The target was the TolA protein from Lysobacter capsici.

Target sequence: MTAHLAPTLDFDQARSAGPDPALFAAYEQALQRQIRAHWSAPTLPREAFCRLYIRQLPGGQVIATEVRPPCAFDAAAKRSLESAVLKAQPLAYEGFEALFSRSIVLTIRAGER

Starting nanobody, numbered sequentially along the chain: QVKLQESGGGLVQPGESLTLSCAVSVRLSIFNIVGWYRQAPGKQREMVASILSTGATAYLDSVKGRFTVSRDNTKNTVKLQMNSLKPEDTAIYYCNAEFSFVIEDYEYWGQGTQVTVSS

The predicted pose of the binder on its target:
Amino acid sequence: MTAHLAPTLDFDQARSAGPDPALFAAYEQALQRQIRAHWSAPTLPREAFCRLYIRQLPGGQVIATEVRPPCAFDAAAKRSLESAVLKAQPLAYEGFEALFSRSIVLTIRAGER
Amino acid sequence: QVKLQESGGGLVQPGESLTLSCAVSVRLSIFNIVGWYRQAPGKQREMVASILSTGATAYLDSVKGRFTVSRDNTKNTVKLQMNSLKPEDTAIYYCNAEFSFVIEDYEYWGQGTQVTVSS
Repeated sequence: MTAHLAPTLDFDQARSAGPDPALFAAYEQALQRQIRAHWSAPTLPREAFCRLYIRQLPGGQVIATEVRPPCAFDAAAKRSLESAVLKAQPLAYEGFEALFSRSIVLTIRAGER
Repeated sequence: QVKLQESGGGLVQPGESLTLSCAVSVRLSIFNIVGWYRQAPGKQREMVASILSTGATAYLDSVKGRFTVSRDNTKNTVKLQMNSLKPEDTAIYYCNAEFSFVIEDYEYWGQGTQVTVSS
């Protein structure tokens, strides 16, 4: 009854009992690096942040991406971020297959390198 | 089981203040993003204020300068200080908690607390 357990698990506890926490952190870091390599955040406060939704296929091909609230970016920054996701594909996949999801949400901060 | 419980709503006059509180049943620090959404009758739910674990905030433009969101990880509470309330702020206010990186849809909501600002 694995589906019954997933809605009731503490997220931190599920991460401890399931996928390697270090691998989970490495996956986020790889995605962040790829996207940021194609994105610059001109003229935003360093602490400004935005939520980024990504739908993808196995192998890291991006089907759709959009920014979602909360988001402190102006319209131009939102568009450039969505464009950066498209330019970054294929997103990290090899070595992360156990963590793969069609739907990813990332938080992007303007002041990161 | 994660539970979020809002309190502090009520009926107030324009210009008055309210403090909303959200008690979180688990360590608040596990959530990277917490905050408040609201929904007025006949309207879509909208983000009001959010705060990251880093302290960075985001606000709906119409409440900026009047509302302040905060989180207290030692008390496992999220607060919304609402000053200079207007009739347009009348809504059900919902506490929300999320993670910064999500590969499964885990988001948590309270049941809501009514704020009514008389005209």

The structures here were modeled rather than measured, so every effect on binding should be read as a prediction.

Round 1 changed the binder's Ala58 to Gln and Phe101 to Asn. Ala58, in CDR2, had touched target Phe49, while Phe101, in CDR3, had nestled among target Phe24, Tyr27, Glu28, Leu31, Ile104 and Leu106. The pair gave a predicted gain and became the current lead.

Gln58 hydrogen-bonded to the backbone of target Phe49 and Ala72 and lay against both, whereas Asn101 kept only Phe24. The pose shifted, bringing binder Val102 against target Tyr27 and binder Ile33 against target Pro70. Glutamine can reach backbone groups that alanine cannot, which may have helped, but neither substitution was tested alone.

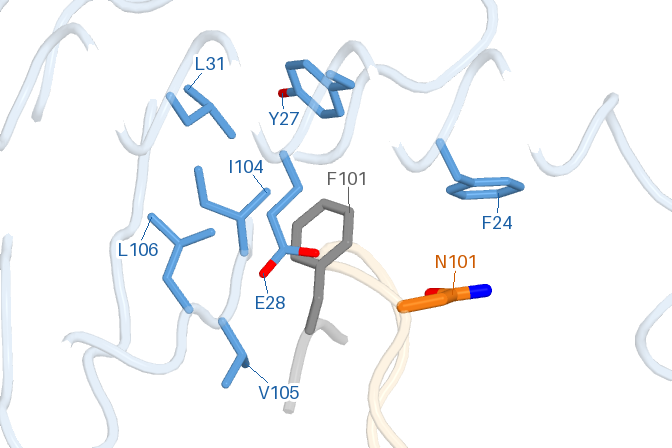
Phe101 to Asn near target Phe24, Tyr27, Glu28 and Leu31, with the old side chain in gray, the new one in orange and target residues in blue. Each close-up shows one of several predicted models, with close polar atoms joined by dashes; the description keeps to bonds found in a majority of the models.

Round 2 shortened Ile103 to Val in CDR3, where the isoleucine had contacted target Phe24, Leu99 and Ser101. The predicted result was essentially unchanged, and the lead stayed. Valine retained Phe24 and Ser101 and traded Leu99 for Tyr27, while binder Arg27 lost a salt bridge to target Asp12. Both side chains are hydrophobic and branch at the beta carbon, which probably made them interchangeable.

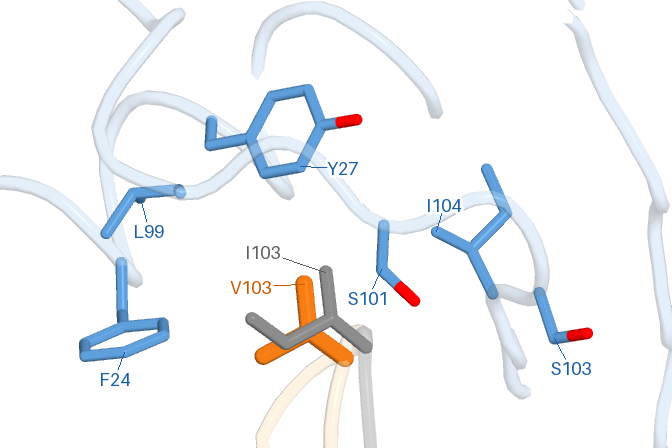
Ile103 to Val beside target Phe24, Tyr27, Leu99 and Ser101.

Round 3 combined Gln58 to Leu with Ile103 to Met. The glutamine had supplied the backbone hydrogen bonds to target Phe49 and Ala72, and the isoleucine had rested on target Phe24, Leu99 and Ser101. The calculation strongly disfavored this variant and could not place it reliably. Leucine's side chain cannot form those bonds, but this round could not separate its effect from methionine's.

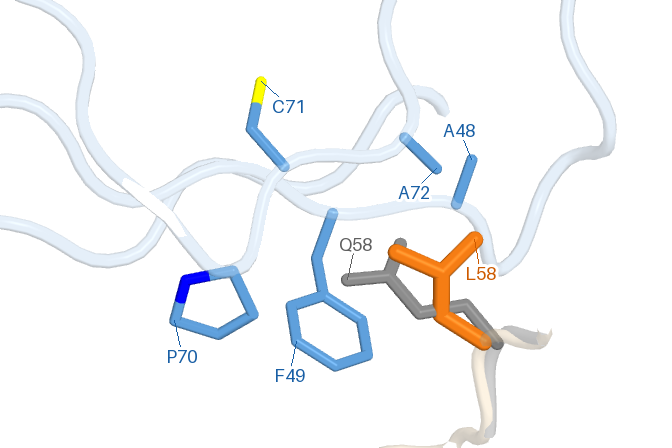
Gln58 to Leu, overlaid on the earlier pose, near target Phe49, Pro70 and Ala72.

Round 4 made Ile103 to Met alone, at the same contact with target Phe24, Leu99 and Ser101. A large predicted loss followed, again without a dependable binding pose. Since valine had been tolerated, the site seemed to prefer a compact, branched side chain to a long, flexible one. Methionine was thus enough to account for round 3, leaving the effect of Leu58 unknown.

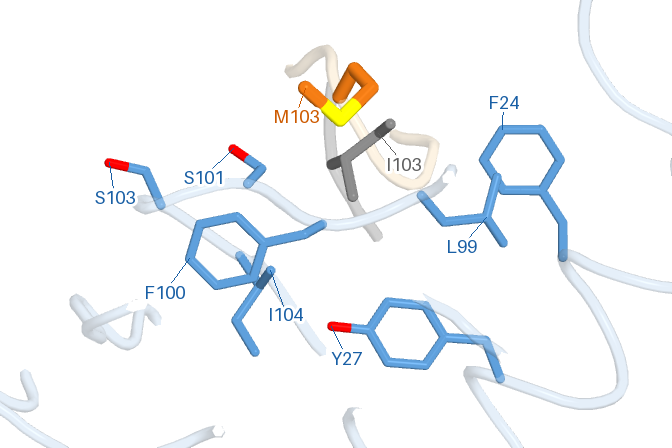
Ile103 to Met, overlaid on the earlier pose, among target Phe24, Tyr27, Leu99 and Ser101.

Round 5 brought two CDR3 substitutions, Phe99 to Leu and Tyr108 to Asp. Phe99 had lain against target Phe11 and Arg15, and Tyr108 had just grazed Phe11. Together they were heavily disfavored by the calculation, which found no convincing complex. Removing both aromatic rings may have deprived target Phe11 of its partners, although either change could have been mainly responsible.

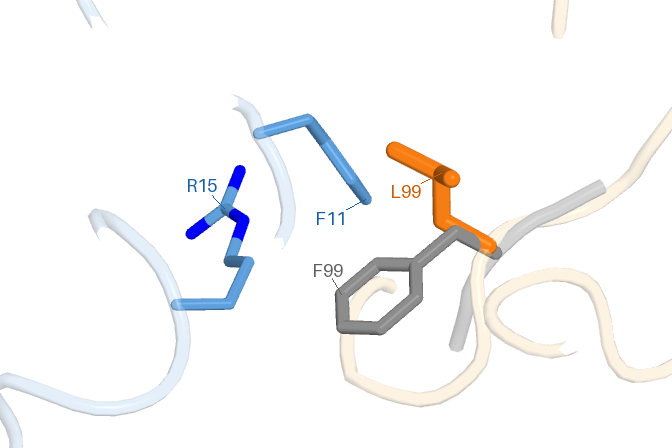
Phe99 to Leu, overlaid on the earlier pose, beside target Phe11 and Arg15.

Round 6 exchanged Ile30 to Leu at a CDR1 position touching target Phe11. The calculation showed no clear preference, so Ile30 remained. Leucine made the same contact, suggesting that the exact branching mattered little here.

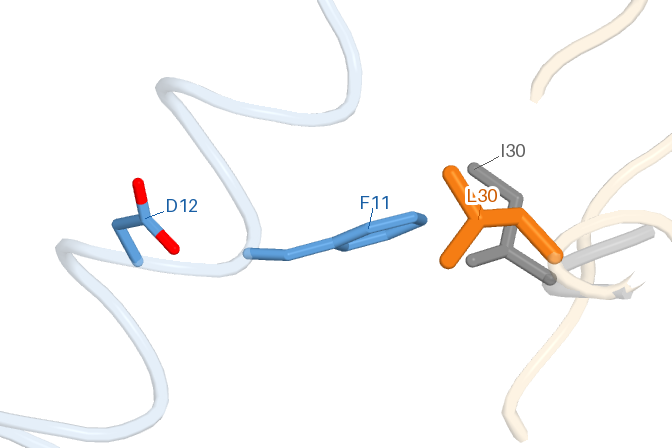
Ile30 to Leu near target Phe11 and Asp12.

Round 7 took Asn32 to Phe, also in CDR1, where the asparagine had only brushed target Thr107. The outcome was a large predicted loss, with no trustworthy placement of the binder. So faint a contact did not explain it. The ring may have crowded the interface or disturbed the binder's own loop.

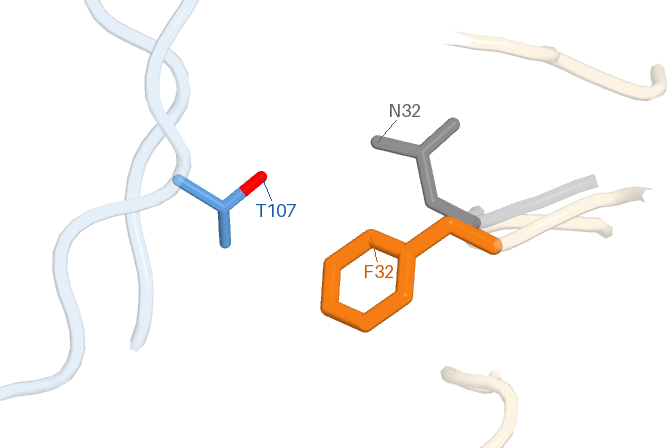
Asn32 to Phe next to target Thr107.

Round 8 paired Ile30 to Val with Ser50 to Ile. Ile30 had touched target Phe11, and Ser50, in CDR2, had sat against target Phe49 and Pro70. The variant was strongly disfavored by the calculation, and its pose was uncertain. Isoleucine may have been too bulky for the space that serine occupied, but a contribution from Val30 could not be excluded.

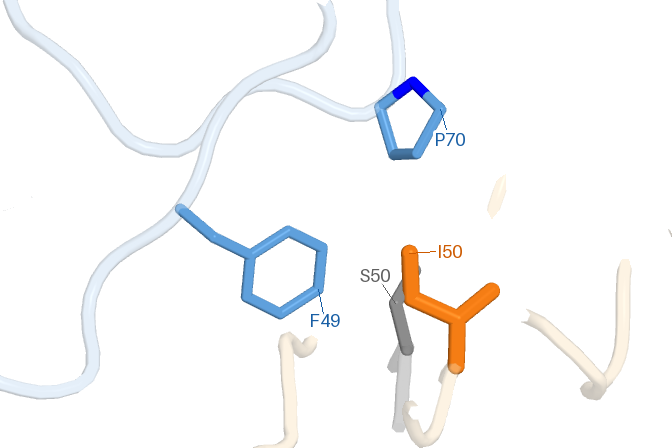
Ser50 to Ile beside target Phe49 and Pro70.

Round 9 changed Leu52 to Pro and Ile103 to Pro. Leu52, in CDR2, had spanned target Phe49, Thr107 and Arg109, while Ile103 had met target Phe24, Leu99 and Ser101. The predicted loss was large, and no credible pose emerged. Proline restricts the backbone and lacks an amide hydrogen, so either loop might have been distorted, including the stretch where binder Val102 paired with the target strand at Val105.

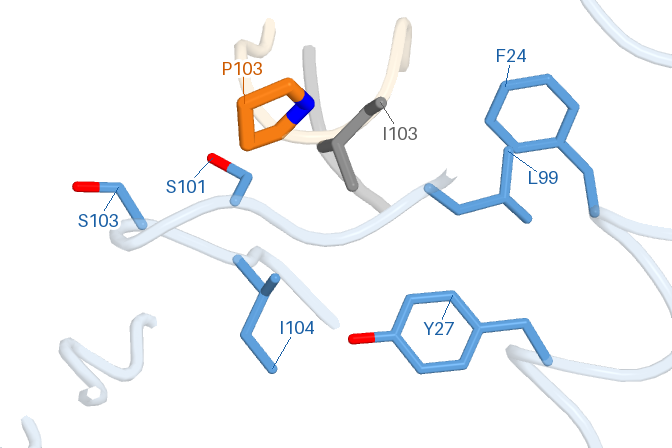
Ile103 to Pro, overlaid on the earlier pose, near target Phe24, Tyr27, Leu99 and Ser101.

Round 10 made Ser50 to Tyr and Thr54 to Leu, both in CDR2. The serine had adjoined target Phe49 and Pro70, and the threonine had only skimmed target Arg109. This pair also brought a large predicted loss and could not be docked with confidence. As in round 8, crowding at position 50 was a plausible cause, though both enlargements had come with a second substitution.

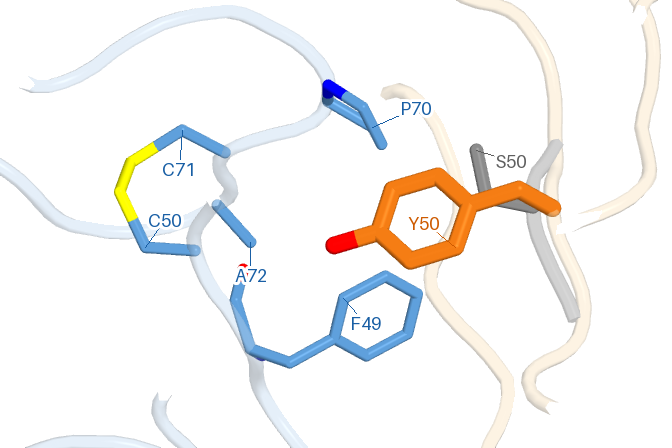
Ser50 to Tyr, overlaid on the earlier pose, near target Phe49, Pro70 and Ala72.

Round 11 tested Tyr108 to Val, replacing a ring that had made marginal contact with target Phe11. The calculation disfavored it. Valine had no consistent contact with the target. Binder Tyr106 picked up target Leu5 and Phe11, but binder Ser50 lost target Pro70 and binder Asp105 lost target Val105. These scattered changes suggested that Tyr108 had helped hold CDR3 in position.

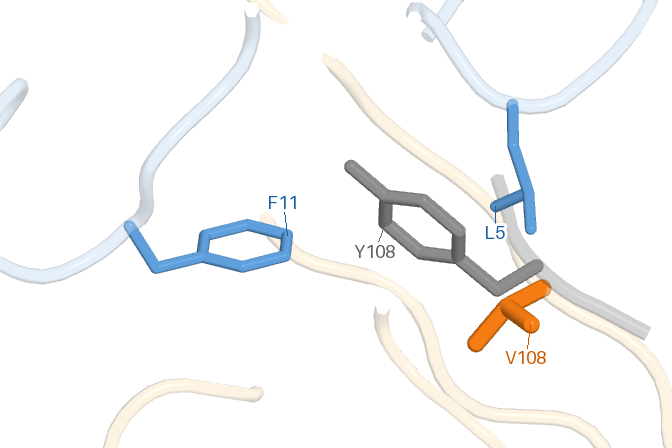
Tyr108 to Val with target Leu5 and Phe11.

Round 12 trimmed Thr57 to Ala in CDR2, where the threonine had lightly touched target Glu47 and Phe49. This was a predicted gain, and the variant became the current lead. Alanine kept only a faint contact with Glu47, so the contacts offered no explanation. A smaller residue may have let the neighboring Gln58 settle more comfortably.

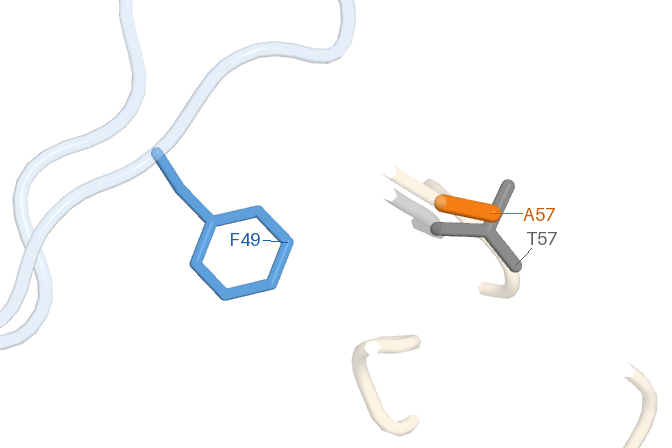
Thr57 to Ala near target Phe49.

Round 13 combined Thr54 to Tyr with Asn101 to Arg. Thr54 had been at the fringe of target Arg109, and Asn101 had contacted target Phe24. The result was a predicted loss. Tyr54 found no stable partner, and Arg101 still contacted only Phe24. The added bulk apparently bought nothing, though the contacts did not reveal which substitution was costly.

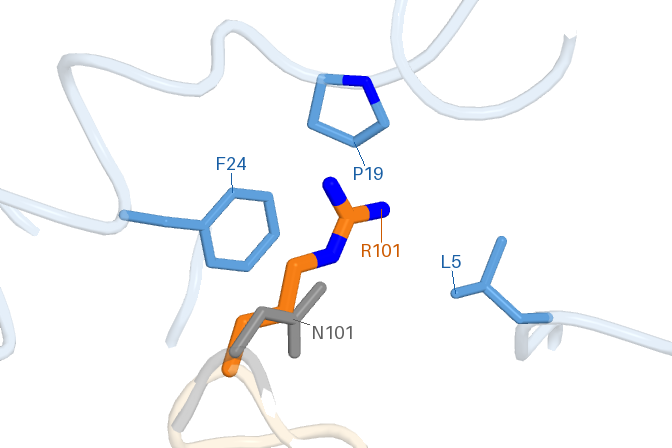
Asn101 to Arg near target Leu5, Pro19 and Phe24.

Round 14 changed Glu98 to Ile in CDR3, where the glutamate had formed a salt bridge with target Arg51. The substitution was favored by the calculation and joined the current lead.

Ile98 lay against Arg51, and the binder's framework residue Tyr37 gained a contact with target Pro69, while binder Ile33 lost its contact with Arg51. Arginine has a hydrocarbon stem as well as a charged tip, and isoleucine may have covered that stem without the cost of stripping water from a carboxylate. In this design, binder Asp105 and Glu107 formed salt bridges with Arg51, so its charge still had partners.

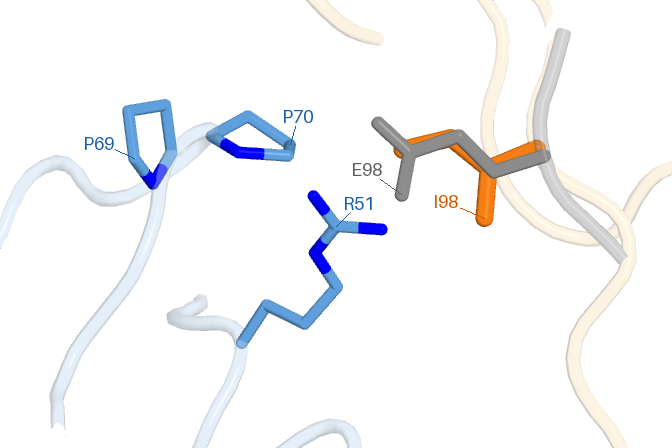
Glu98 to Ile beside target Arg51, Pro69 and Pro70.

Round 15 made Glu104 to Thr, altering a CDR3 residue that had been salt-bridged to target Arg15. Predicted binding stayed about level, and Glu104 was kept. Threonine lost the bridge and only grazed target Val105. The ion pair probably contributed little overall, as is common when water competes for both charges.

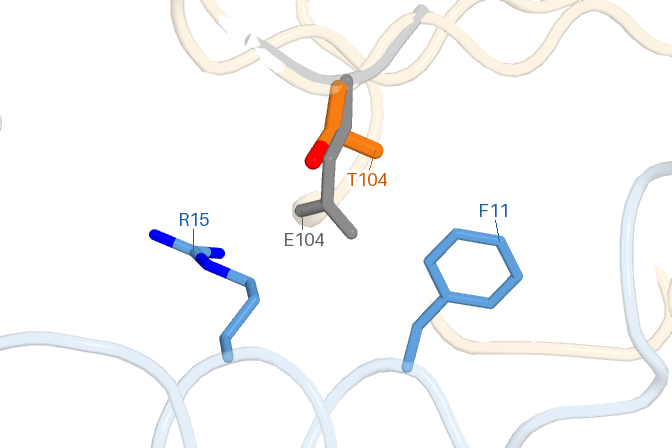
Glu104 to Thr near target Phe11 and Arg15.

Round 16 returned to Ile103 to Val in the newer lead, where the isoleucine touched target Phe24 and Ser101. Once again the calculation was indifferent, and the lead was retained. Valine preserved both contacts, supporting the inference that isoleucine's extra carbon was dispensable.

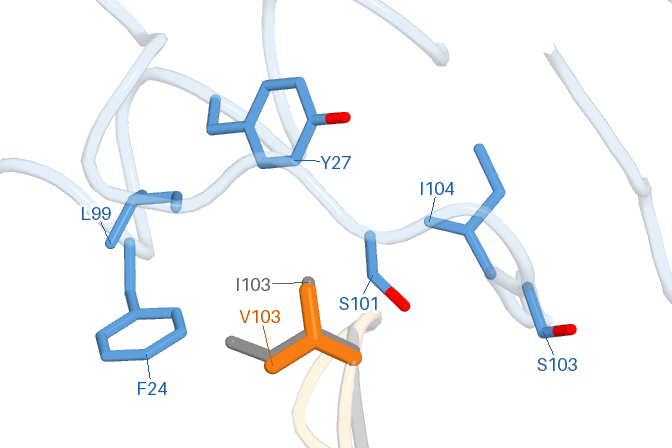
Ile103 to Val with target Phe24, Tyr27, Leu99 and Ser101.

Round 17 changed Asn101 to Tyr, at the position contacting target Phe24. There was no clear predicted gain or loss, so Asn101 stayed. Tyrosine reached target Phe11, Arg15, Phe24 and Glu28, and the pose shifted. Binder Arg27 and Ser29 gained hydrogen bonds to the backbone of target Thr8 and Phe11, respectively, while binder Tyr106 lost Phe11. The broader contact seemed to produce an alternative fit of similar quality.

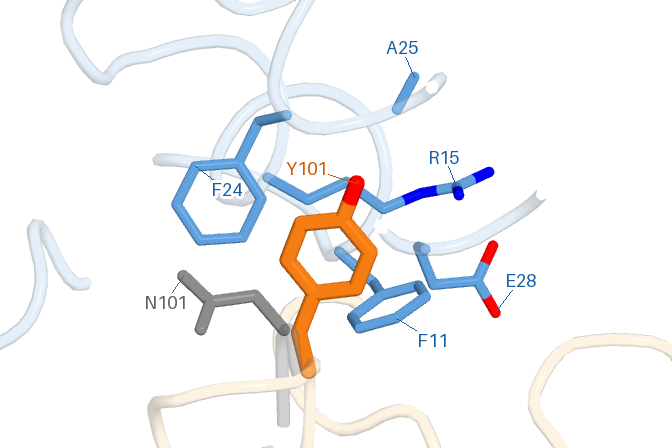
Asn101 to Tyr among target Phe11, Arg15, Phe24 and Glu28.

Round 18 took Ile98 to Lys, where the isoleucine had rested against target Arg51. It led to a predicted loss. Lysine contacted target Arg51 and Pro70, but the salt bridge from binder Glu107 to Arg51 disappeared, as did the contacts of binder Tyr37 with target Pro69 and binder Tyr106 with target Phe11. A positive charge beside arginine was probably repulsive. Since isoleucine had also outperformed glutamate, the position appeared to suit a nonpolar side chain better than either charge.

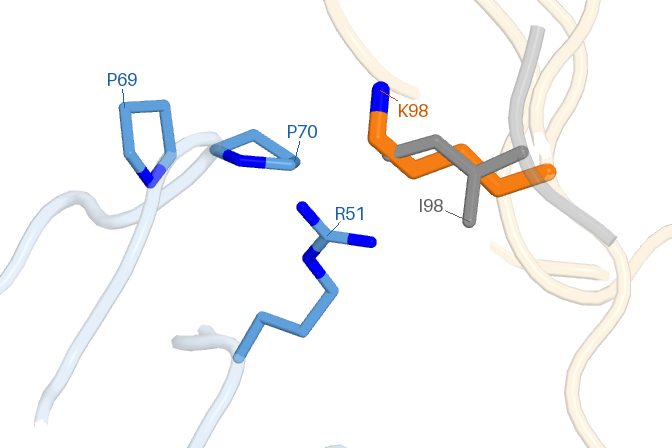
Ile98 to Lys beside target Arg51, Pro69 and Pro70.

Round 19 made Ile30 to Thr at a position that, in the current lead, no longer touched the target consistently. The predicted effect was neutral, and the substitution was not adopted. Threonine contacted target Phe11, and binder Tyr108 gained target Ala6. As with leucine earlier, the position seemed peripheral and tolerant.

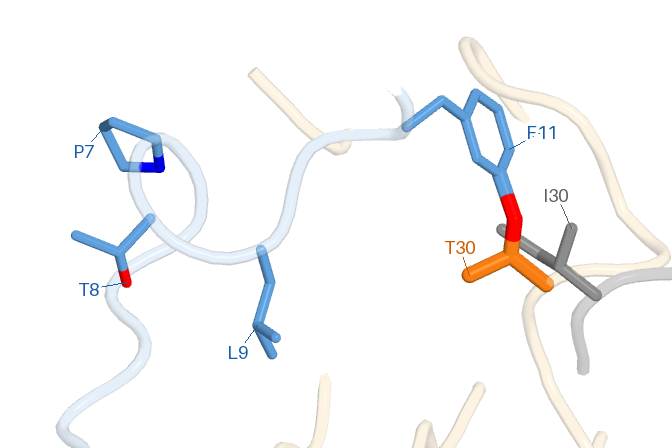
Ile30 to Thr near target Thr8, Leu9 and Phe11.

The best design overall was the lead from round 14, carrying Thr57 to Ala, Ala58 to Gln, Glu98 to Ile and Phe101 to Asn. It showed a large predicted gain over the starting nanobody, and its interface was modeled with confidence.

Final sequence: QVKLQESGGGLVQPGESLTLSCAVSVRLSIFNIVGWYRQAPGKQREMVASILSTGAAQYLDSVKGRFTVSRDNTKNTVKLQMNSLKPEDTAIYYCNAIFSNVIEDYEYWGQGTQVTVSS

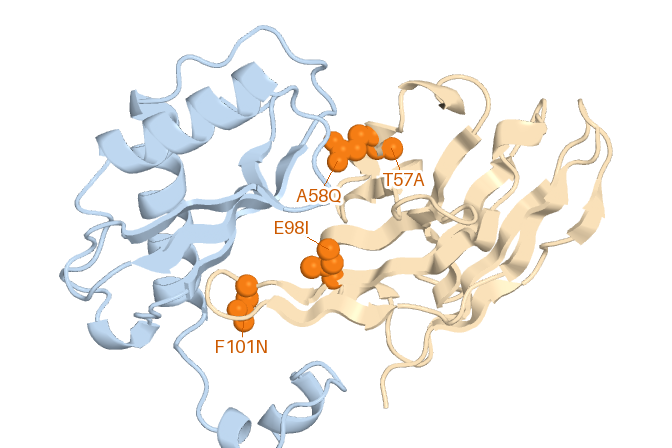
The whole final complex, with the target in pale blue, the binder in pale orange and the side chains that differ from the start as orange spheres.

Around target Phe49 and the loop from Pro69 to Ala72, the predictions favored a close fit from binder Ile33, Tyr37, Ser50 and Leu52, with a small residue at 57. Gln58 added hydrogen bonding to the target backbone, although its benefit was seen only together with Asn101. At target Arg51, they favored nonpolar Ile98, with acidic Asp105 and Glu107 meeting the charge.

Along the rest of CDR3, the favored design paired the backbone of Val102 with target Val105 and set its side chain against target Tyr27, Glu28, Ile104 and Leu106. Target Phe24 accepted a compact, beta-branched isoleucine or valine at binder position 103 and either asparagine or tyrosine at 101. Aromatic Phe99 and Tyr106 covered target Phe11, and Tyr108 was worth keeping despite little direct contact. Binder positions 30 and 104 allowed some freedom.

The predictions argued against phenylalanine at binder position 32, lysine at 98, methionine at 103 and valine at 108. Larger residues at 50 or 54, proline at 52 or 103, and the removal of both rings at 99 and 108 also accompanied predicted losses, but only in paired substitutions, so those cautions were less certain.